# A nanobody on a helix and strand of a TusA-family protein

The surface at stake here is a helix lying beside a strand. The helix offers two neighbouring tyrosines, a few small or greasy residues and one arginine. The strand adds a hydrophobic patch and acidic side chains. The protein is a sulfurtransferase TusA family protein from a Gammaproteobacteria bacterium, and the binder covering this surface is a nanobody.

The structures and the binding effects below are all computed estimates, and only experiments could confirm them.

Target sequence: MNPDKNTLDTIGLLCPIPLIRAQDFVRELAPGTKFLLLASDPGVYYDIPAWCRMHGHELVSVEETQSECVIQMWIQTANKA

Starting nanobody sequence: EVQLVESGGGLVQPGGSLRLSCAASGRIDEIIDMGWYRQAPGKGRELVAGINGGGGIIGYADSVKGRFTISRDNAKNTLYLQMNSLRPEDTAVYYCAFLILYRSGGTIRLEEYWGQGTLVTVSS

The predicted pose of the binder on its target:
Amino acid sequence: MNPDKNTLDTIGLLCPIPLIRAQDFVRELAPGTKFLLLASDPGVYYDIPAWCRMHGHELVSVEETQSECVIQMWIQTANKA
Amino acid sequence: EVQLVESGGGLVQPGGSLRLSCAASGRIDEIIDMGWYRQAPGKGRELVAGINGGGGIIGYADSVKGRFTISRDNAKNTLYLQMNSLRPEDTAVYYCAFLILYRSGGTIRLEEYWGQGTLVTVSS
């Protein structure tokens, strides 16, 4: 499995744009699919969990690199048929 | 270690009002968001309303828009749900949940806490 094909890069984009991109991205994914969101705007800590709650997605894990504000969020899409 | 206690549920007639409260205690670092959920008999749990740690409204379920209002008391770490114009289909156990971010030396941990639930019954 190639994780780069399920990676959405929003580094440099300001909120709410990372959320908008994630919404569009998941429309092309099968239910229950994991993808990686890369972001630099800390607003994603508020936007993404809320979006997951509203749509039944799971925020699997969150990491933040020490070199700069690069936020990595692993998200599993809802199991909607 | 974080404990959420819901209160304010009960029996009410259609068209009536109730106010739910959710008091949080324990070690509370950064609140990312808070929400009210409900589970009706024989159904799955659904989000009713959400609010972020800064006080911004995340959203409402379509079925409650214009009737329910989520709010918080920042000083008391207490979440509220004002429920007006209640209908029999609002009958459910209502739960609150907090999502809290803990930071330690460049490591982050998101923890989700749930209350025990409070029953709301709207008689037909």
């Amino acid at each position: 499995m190639n994780p780069d094909k399920n990676t959405l890069d929003t580094i440099g984009l300001l909120c709410p744009i990372p959320l908008i991109r994630a919404q569009d991205f998941v429309r092309e994914l099968a239910p229950g699919t994991k993808f990686l969101l890369l972001a630099s705007d800390p607003g994603v800590y508020y936007d993404i969990p809320a979006w997951c709650r509203m749509h039944g997605h799971e925020l699997v894990s969150v990491e933040e690199t020490q070199s700069e504000c690069v936020i990595q969020m692993w998200i599993q899409t809802a199991n909607k048929a | 270690e974080v404990q959420l206690v819901e209160s304010g549920g009960g029996l009410v007639q259609p068209g009536g009002s109730l106010r739910l409260s959710c008091a949080a205690s324990g070690r509370i670092d950064e609140i990312i968001d808070m929400g009210w959920y409900r589970q009706a008999p024989g159904k799955g749990r659904e989000l009713v309303a959400g609010i972020n740690g800064g006080g911004g409204i995340i959203g409402y379920a379509d079925s409650v828009k214009g009737r329910f209002t989520i709010s918080r008391d920042n000083a008391k770490n207490t979440l509220y749900l004002q429920m007006n114009s209640l209908r029999p289909e609002d009958t459910a156990v209502y739960y609150c949940a907090f999502l809290i971010l803990y930071r330690s030396g460049g490591t982050i941990r998101l923890e989700e806490y749930w209350g025990q639930g409070t029953l709301v019954t709207v008689s037909s």

Numbering runs sequentially along each chain, so nanobody positions may differ from antibody numbering schemes.

On the target, the helical face includes Y45, Y46, P49, A50, R53 and M54, while V62 and E64 lie on the strand. In the starting nanobody, CDR1 places I32 against the tyrosines and pairs D33 with R53. CDR2 rests I58 on A50 and M54. CDR3 reaches across with L99 on P49, I108 on Y45, L110 on V62, and two charged residues: R103 paired with the target's E64, and E112 with its R53.

## 1. D33->G and F98->V

In CDR1, D33 forms a salt bridge with the target's R53, and this edit replaces it with glycine. In CDR3, F98 has no lasting contact with the target and becomes valine.

The variant comes out behind in the prediction, so the starting design remains the current lead. The model gives no reliable placement for either new residue. Glycine has no charge to offer R53, which probably contributes, although F98->V may matter too.

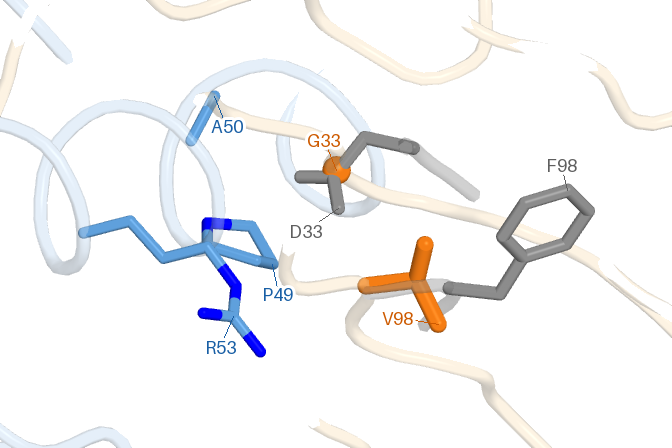
D33->G and F98->V in close-up near the target's P49, A50 and R53, with old side chains in gray, new ones in orange and target residues in blue. Only one of the repeated predictions is pictured each time, with dashes for its possible hydrogen bonds; the discussion ignores those that don't recur across predictions.

## 2. R103->F and L110->M

Both edits fall in CDR3. R103 forms a salt bridge with the target's E64, and L110 sits against V62. Phenylalanine replaces the first and methionine the second.

Predicted binding is about level with the current lead, which stays in place. F103 finds no stable partner on the target, while M110 keeps V62 and also reaches P49. The added hydrophobic contact may offset the lost charge pair.

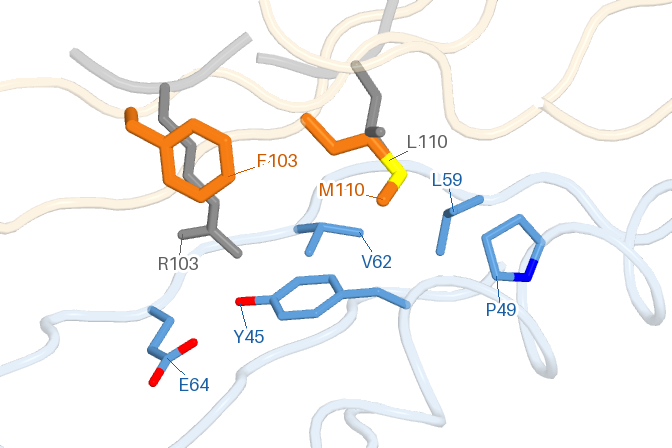
R103->F and L110->M beside the target's Y45, P49, L59, V62 and E64.

## 3. I32->L, D33->A and I108->F

This variant changes three contact residues. I32 lies against the target's Y45 and Y46, D33 pairs with R53, and I108 in CDR3 covers Y45. They become leucine, alanine and phenylalanine.

The variant is predicted to bind more weakly, and none of the edits is kept. Its contacts cannot be placed with confidence. Alanine, like glycine before it, leaves R53 without its negative partner at position 33. That is a likely factor, but the three effects cannot be separated.

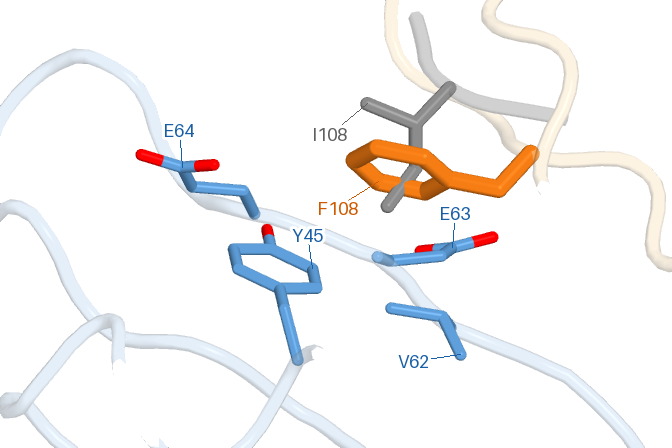
I108->F near the target's Y45, V62, E63 and E64.

## 4. I32->G and G106->E

I32, the CDR1 residue resting on the target's two tyrosines, becomes glycine. G106, a CDR3 residue that only brushes E64 and Q66, becomes glutamate.

These edits are predicted to diminish binding, and the current lead is unchanged. No dependable contacts emerge for the variant. Glycine removes the whole hydrophobic side chain that met the tyrosines, a plausible cost, though E106 could share the blame.

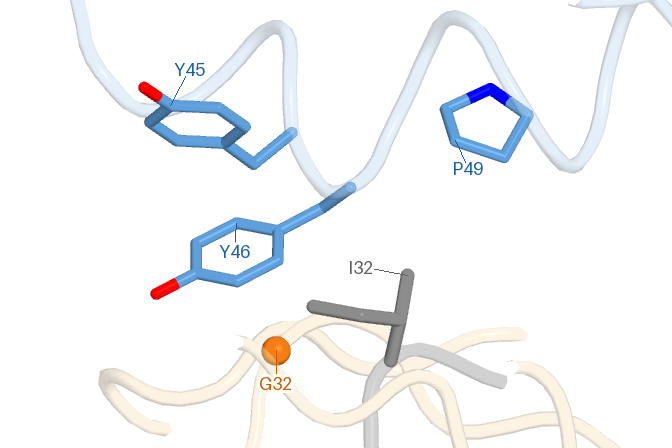
I32->G facing the target's Y45, Y46 and P49.

## 5. G53->A and G59->D

Both glycines belong to CDR2, and neither has a steady contact with the target. G53 gains a methyl group as alanine, and G59 gains a negative charge as aspartate.

The variant comes out ahead in the prediction and becomes the current lead, carrying A53 and D59. A53 now rests on the target's Y46, and D59 lies against M54. Nearby, the backbone of G50 hydrogen-bonds to R53 and I57 meets A50, while Y37 loses its hydrogen bond to R53 and I58 lets go of A50 and M54. The new side chains may help by giving CDR2 more to touch, but their shares are unknown.

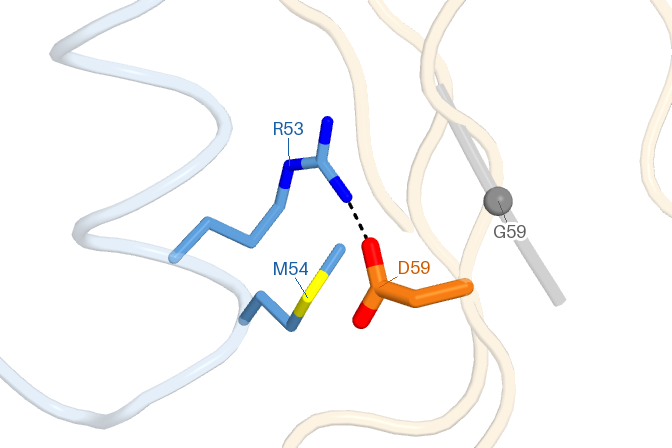
G59->D near the target's R53 and M54.

## 6. R103->T

This variant has one edit. R103 in CDR3, in a salt bridge with the target's E64, is exchanged for the smaller, uncharged threonine.

The edit is expected to reduce affinity, so R103 stays. The model offers no trustworthy position for T103. Losing the charge pair is an obvious suspect, but R103->F lost it as well, alongside L110->M, without a clear change. The contacts therefore do not settle the matter.

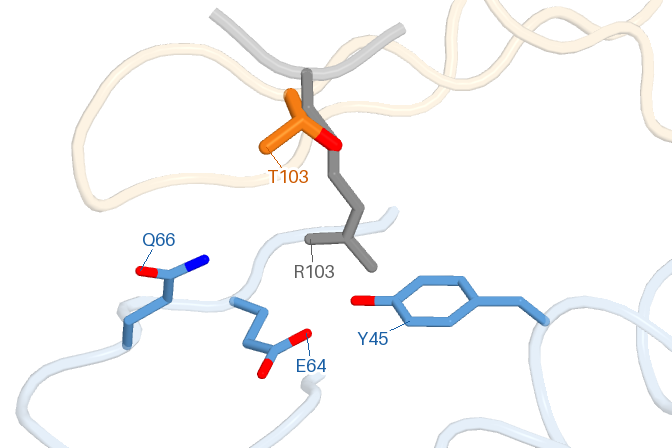
R103->T near the target's Y45, E64 and Q66.

## 7. D33->T

D33 is now changed alone. It touches the target's R53 and forms a salt bridge with it; threonine is still polar but carries no charge.

The variant is predicted to bind far worse than the current lead, which keeps D33. No reliable interface is found for it. With no other edit involved, the drop belongs to this position, and the likeliest reason is the missing negative charge opposite R53.

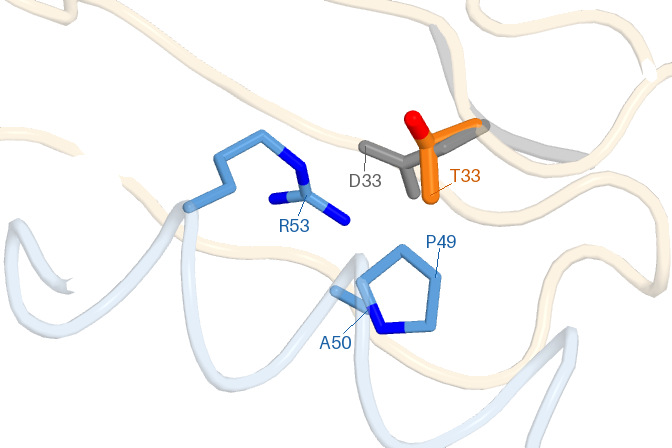
D33->T laid onto the earlier design's pose, near the target's P49, A50 and R53.

## 8. D33->M and L110->I

D33, the partner of the target's R53, becomes methionine, which is long and hydrophobic. In CDR3, L110, resting on V62, becomes the similarly sized isoleucine.

Predicted binding falls sharply, and both edits are dropped. Neither new residue has a dependable placement. Methionine adds bulk but cannot replace aspartate's charge, which fits the result of D33->T. The part played by I110 remains open.

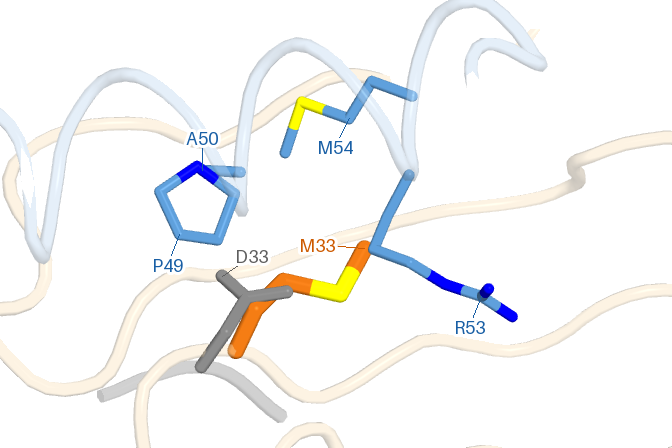
D33->M near the target's P49, A50, R53 and M54.

## 9. I31->L

I31 is a CDR1 residue that merely grazes the target's Y46. Leucine has the same size and the same greasy character, with its branch placed differently.

This edit is predicted to boost binding, and L31 joins A53 and D59 in the current lead. L31 grazes Y46 just as isoleucine did. The contacts do not explain the gain.

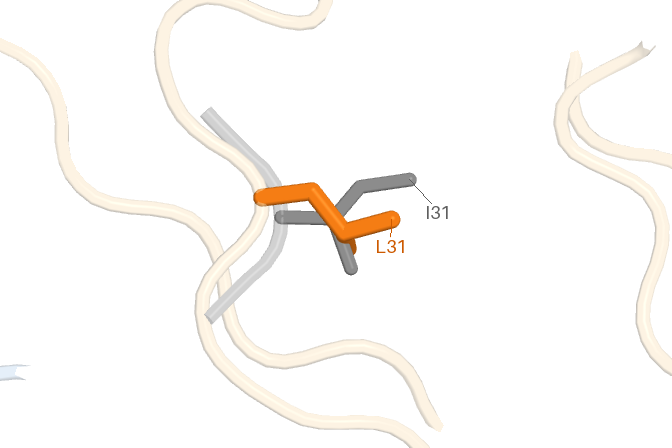
I31->L in close-up, with no target residue near enough to be drawn.

## 10. N52->R and D59->G

Both edits are in CDR2. The side chain of N52 hydrogen-bonds to the backbone of the target's Y46. D59, which arrived with an earlier variant, rests on M54 and forms a salt bridge with R53. Arginine replaces the first, and glycine returns at the second.

The variant is predicted to bind more tightly. It becomes the current lead, with R52 and G59 alongside L31 and A53. R52 only skims A50, and G59 only skims M54. Elsewhere, Y37 regains its hydrogen bond to R53, L47 meets M54 and I58 meets A50, while I32 leaves P49, A53 leaves Y46 and I57 leaves A50. The renewed hydrophobic contacts may make up for the lost charge pair.

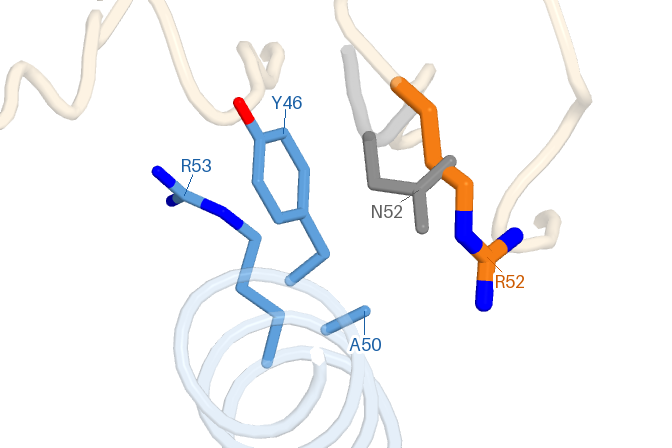
N52->R near the target's Y46, A50 and R53.

## 11. L31->M and A97->W

L31, which grazes the target's Y46 from CDR1, becomes methionine. A97, at the start of CDR3 and just touching R53, becomes tryptophan, a far larger residue.

The variant falls far behind in the prediction, and the current lead holds. Its contacts cannot be modelled with confidence. Tryptophan's size may be hard to fit where alanine sat, but the two edits were not tested apart.

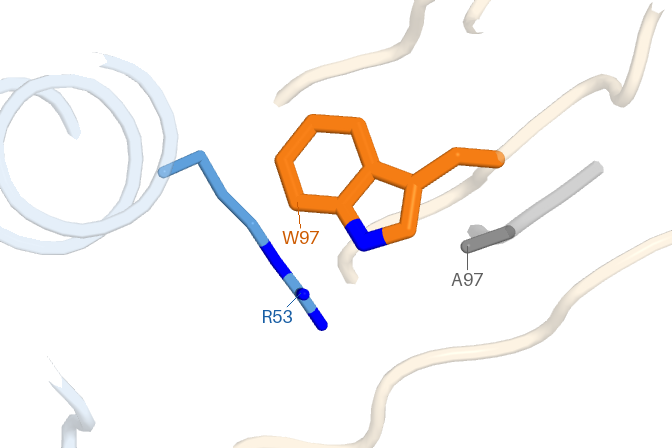
A97->W near the target's R53.

## 12. I100->L, Y102->F and R103->T

Three CDR3 residues change together. I100 and Y102 have no steady contact with the target, while R103 pairs with E64. Leucine, phenylalanine and threonine take their places.

Together they are expected to enhance affinity, and all three enter the current lead. L100 and F102 still lack lasting contacts, and T103 only brushes Q66. Backbone-to-backbone hydrogen bonds now link G106 to Q66 and I108 to E64, and I108 also covers Q66. In exchange, E30 loses Y46 and I108 loses V62. The new backbone bonds may compensate for the broken salt bridge. R103->T did poorly alone in an earlier background, so it earns no separate credit here.

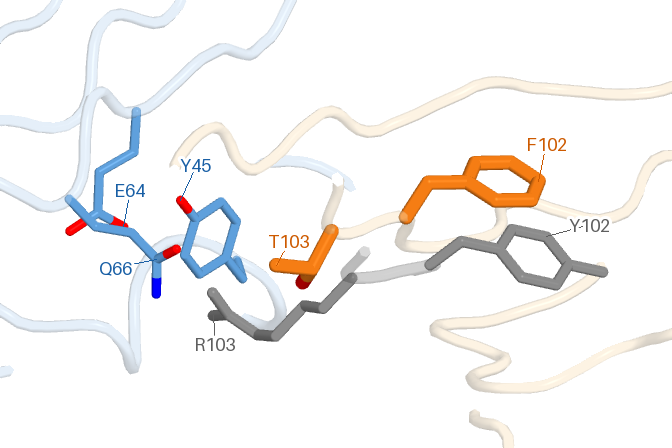
Y102->F and R103->T near the target's Y45, E64 and Q66.

## 13. D33->W and R52->W

Two tryptophans are introduced. One replaces D33, still paired with the target's R53. The other replaces R52, whose side chain in the current lead hydrogen-bonds to the backbone of Y46.

The variant is predicted to bind far more weakly, so D33 and R52 remain. It yields no dependable interface. W33 lacks the negative charge that R53 appears to need, and the effect of W52 is hidden behind that change.

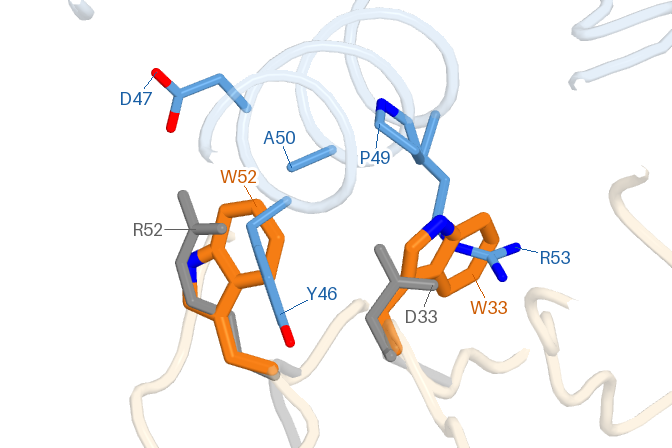
D33->W and R52->W laid onto the earlier design's pose, near the target's Y46, D47, P49, A50 and R53.

## 14. I58->S and G106->R

I58 in CDR2 covers the target's A50 and M54, and it becomes the small, polar serine. G106 in CDR3, whose backbone bonds to that of Q66, becomes arginine.

Predicted binding drops by a large margin, and the current lead stands. No reliable contacts can be assigned. Serine is a poor substitute for a greasy side chain over A50 and M54, which probably hurts, but R106 may also contribute.

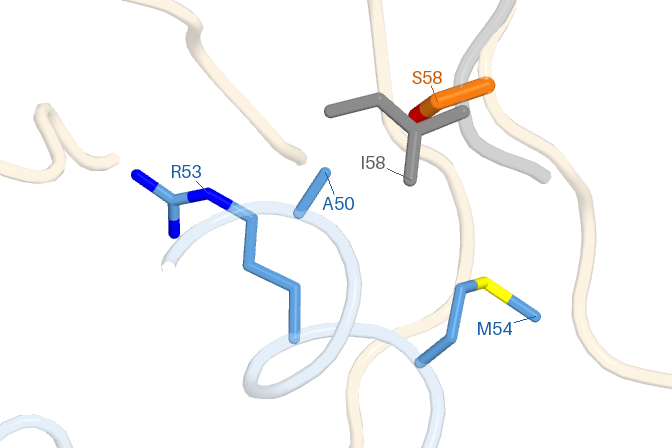
I58->S laid onto the earlier design's pose, near the target's A50, R53 and M54.

## 15. I32->V and D33->P

These neighbours sit in CDR1. I32 rests on the target's Y46 and becomes the slightly smaller valine. D33, in its salt bridge with R53, becomes proline.

The variant comes out far behind in the prediction, and neither edit is kept. Its placement on the target is unreliable. Proline is uncharged, so R53 again loses its partner; whether V32 is harmful cannot be told.

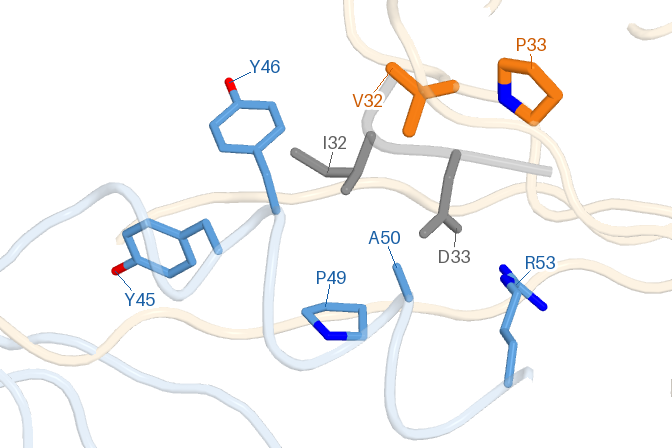
I32->V and D33->P laid onto the earlier design's pose, near the target's Y45, Y46, P49, A50 and R53.

## 16. G59->S, F98->S and T107->L

Three lightly touching residues change. G59 skims the target's M54, F98 skims R53, and T107 brushes E64 and Q66. The first two become serine, and the third becomes leucine.

The edits are predicted to diminish binding severely, and the current lead is untouched. The variant has no dependable pose. Serine lacks the large aromatic ring of F98, a possible cause, but three edits at once leave the blame unassigned.

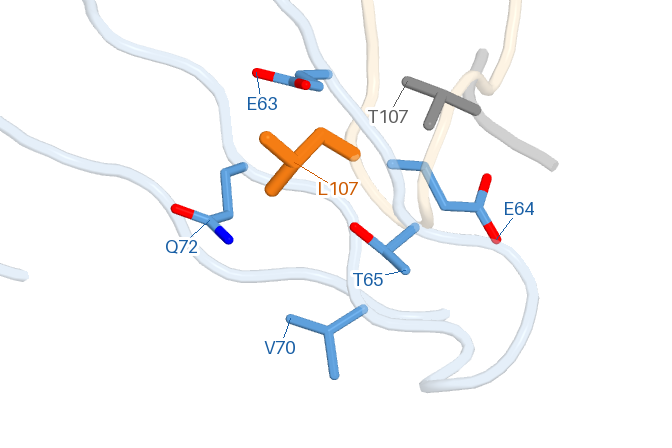
T107->L laid onto the earlier design's pose, near the target's E63, E64, T65, V70 and Q72.

## 17. F98->L

F98 is now changed alone. It only skims the target's R53, and leucine keeps it hydrophobic but removes the ring.

The variant is predicted to bind far worse, so F98 remains. L98 has no steady contact with the target. So slight a lost contact hardly accounts for so large a drop; the aromatic ring itself may matter, perhaps within the nanobody.

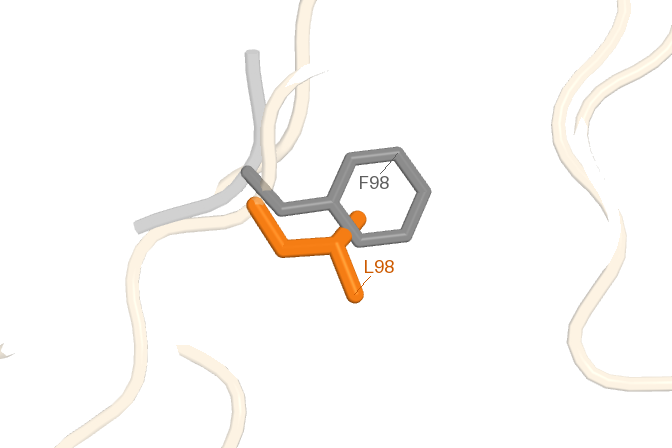
F98->L in close-up, with no target residue near enough to be drawn.

## The leading design

The best design is the one reached with I100->L, Y102->F and R103->T. It also carries I31->L, N52->R and G53->A, while position 59 is back to glycine. It is predicted to bind far better than the starting nanobody.

Final nanobody sequence: EVQLVESGGGLVQPGGSLRLSCAASGRIDELIDMGWYRQAPGKGRELVAGIRAGGGIIGYADSVKGRFTISRDNAKNTLYLQMNSLRPEDTAVYYCAFLLLFTSGGTIRLEEYWGQGTLVTVSS

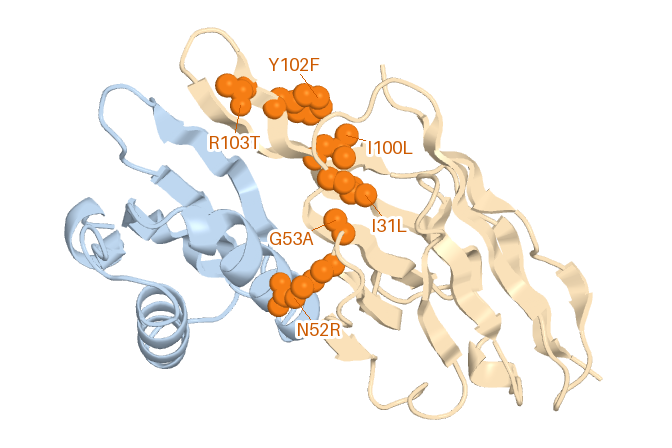
The whole final complex, with the target in pale blue, the nanobody in pale orange and the side chains that differ from the start as orange spheres.

## What this target wants from a binder

The predictions favor a negative charge facing the target's R53. D33 supplies it, and every replacement tried there came out behind, including threonine on its own. E112 also pairs with R53, but was never varied.

Around that charge, the modelled interface is largely hydrophobic. I32 meets Y46, I58 covers A50 and M54, L99 rests on P49, and L101, I108 and L110 spread over Y45 and the strand. Greasy side chains suit these places, and polar or missing ones look risky at 32 and 58, though no edit there was tested alone. Position 110 seems to accept methionine, at least alongside R103->F.

F98 is best kept aromatic despite its slight contact. G106 is best left as glycine, since both charged replacements came in losing variants, each with a second edit. The salt bridge from R103 to E64 appears dispensable in the right company: threonine there lost alone but won with L100 and F102, where backbone bonds to E64 and Q66 appeared.

CDR2 is more permissive. Position 52 works as asparagine or arginine, and position 59 as aspartate or glycine, depending on the surrounding residues. Tryptophan at 33, 52 or 97 appeared only in variants that fell far behind, so large aromatics near R53 deserve caution.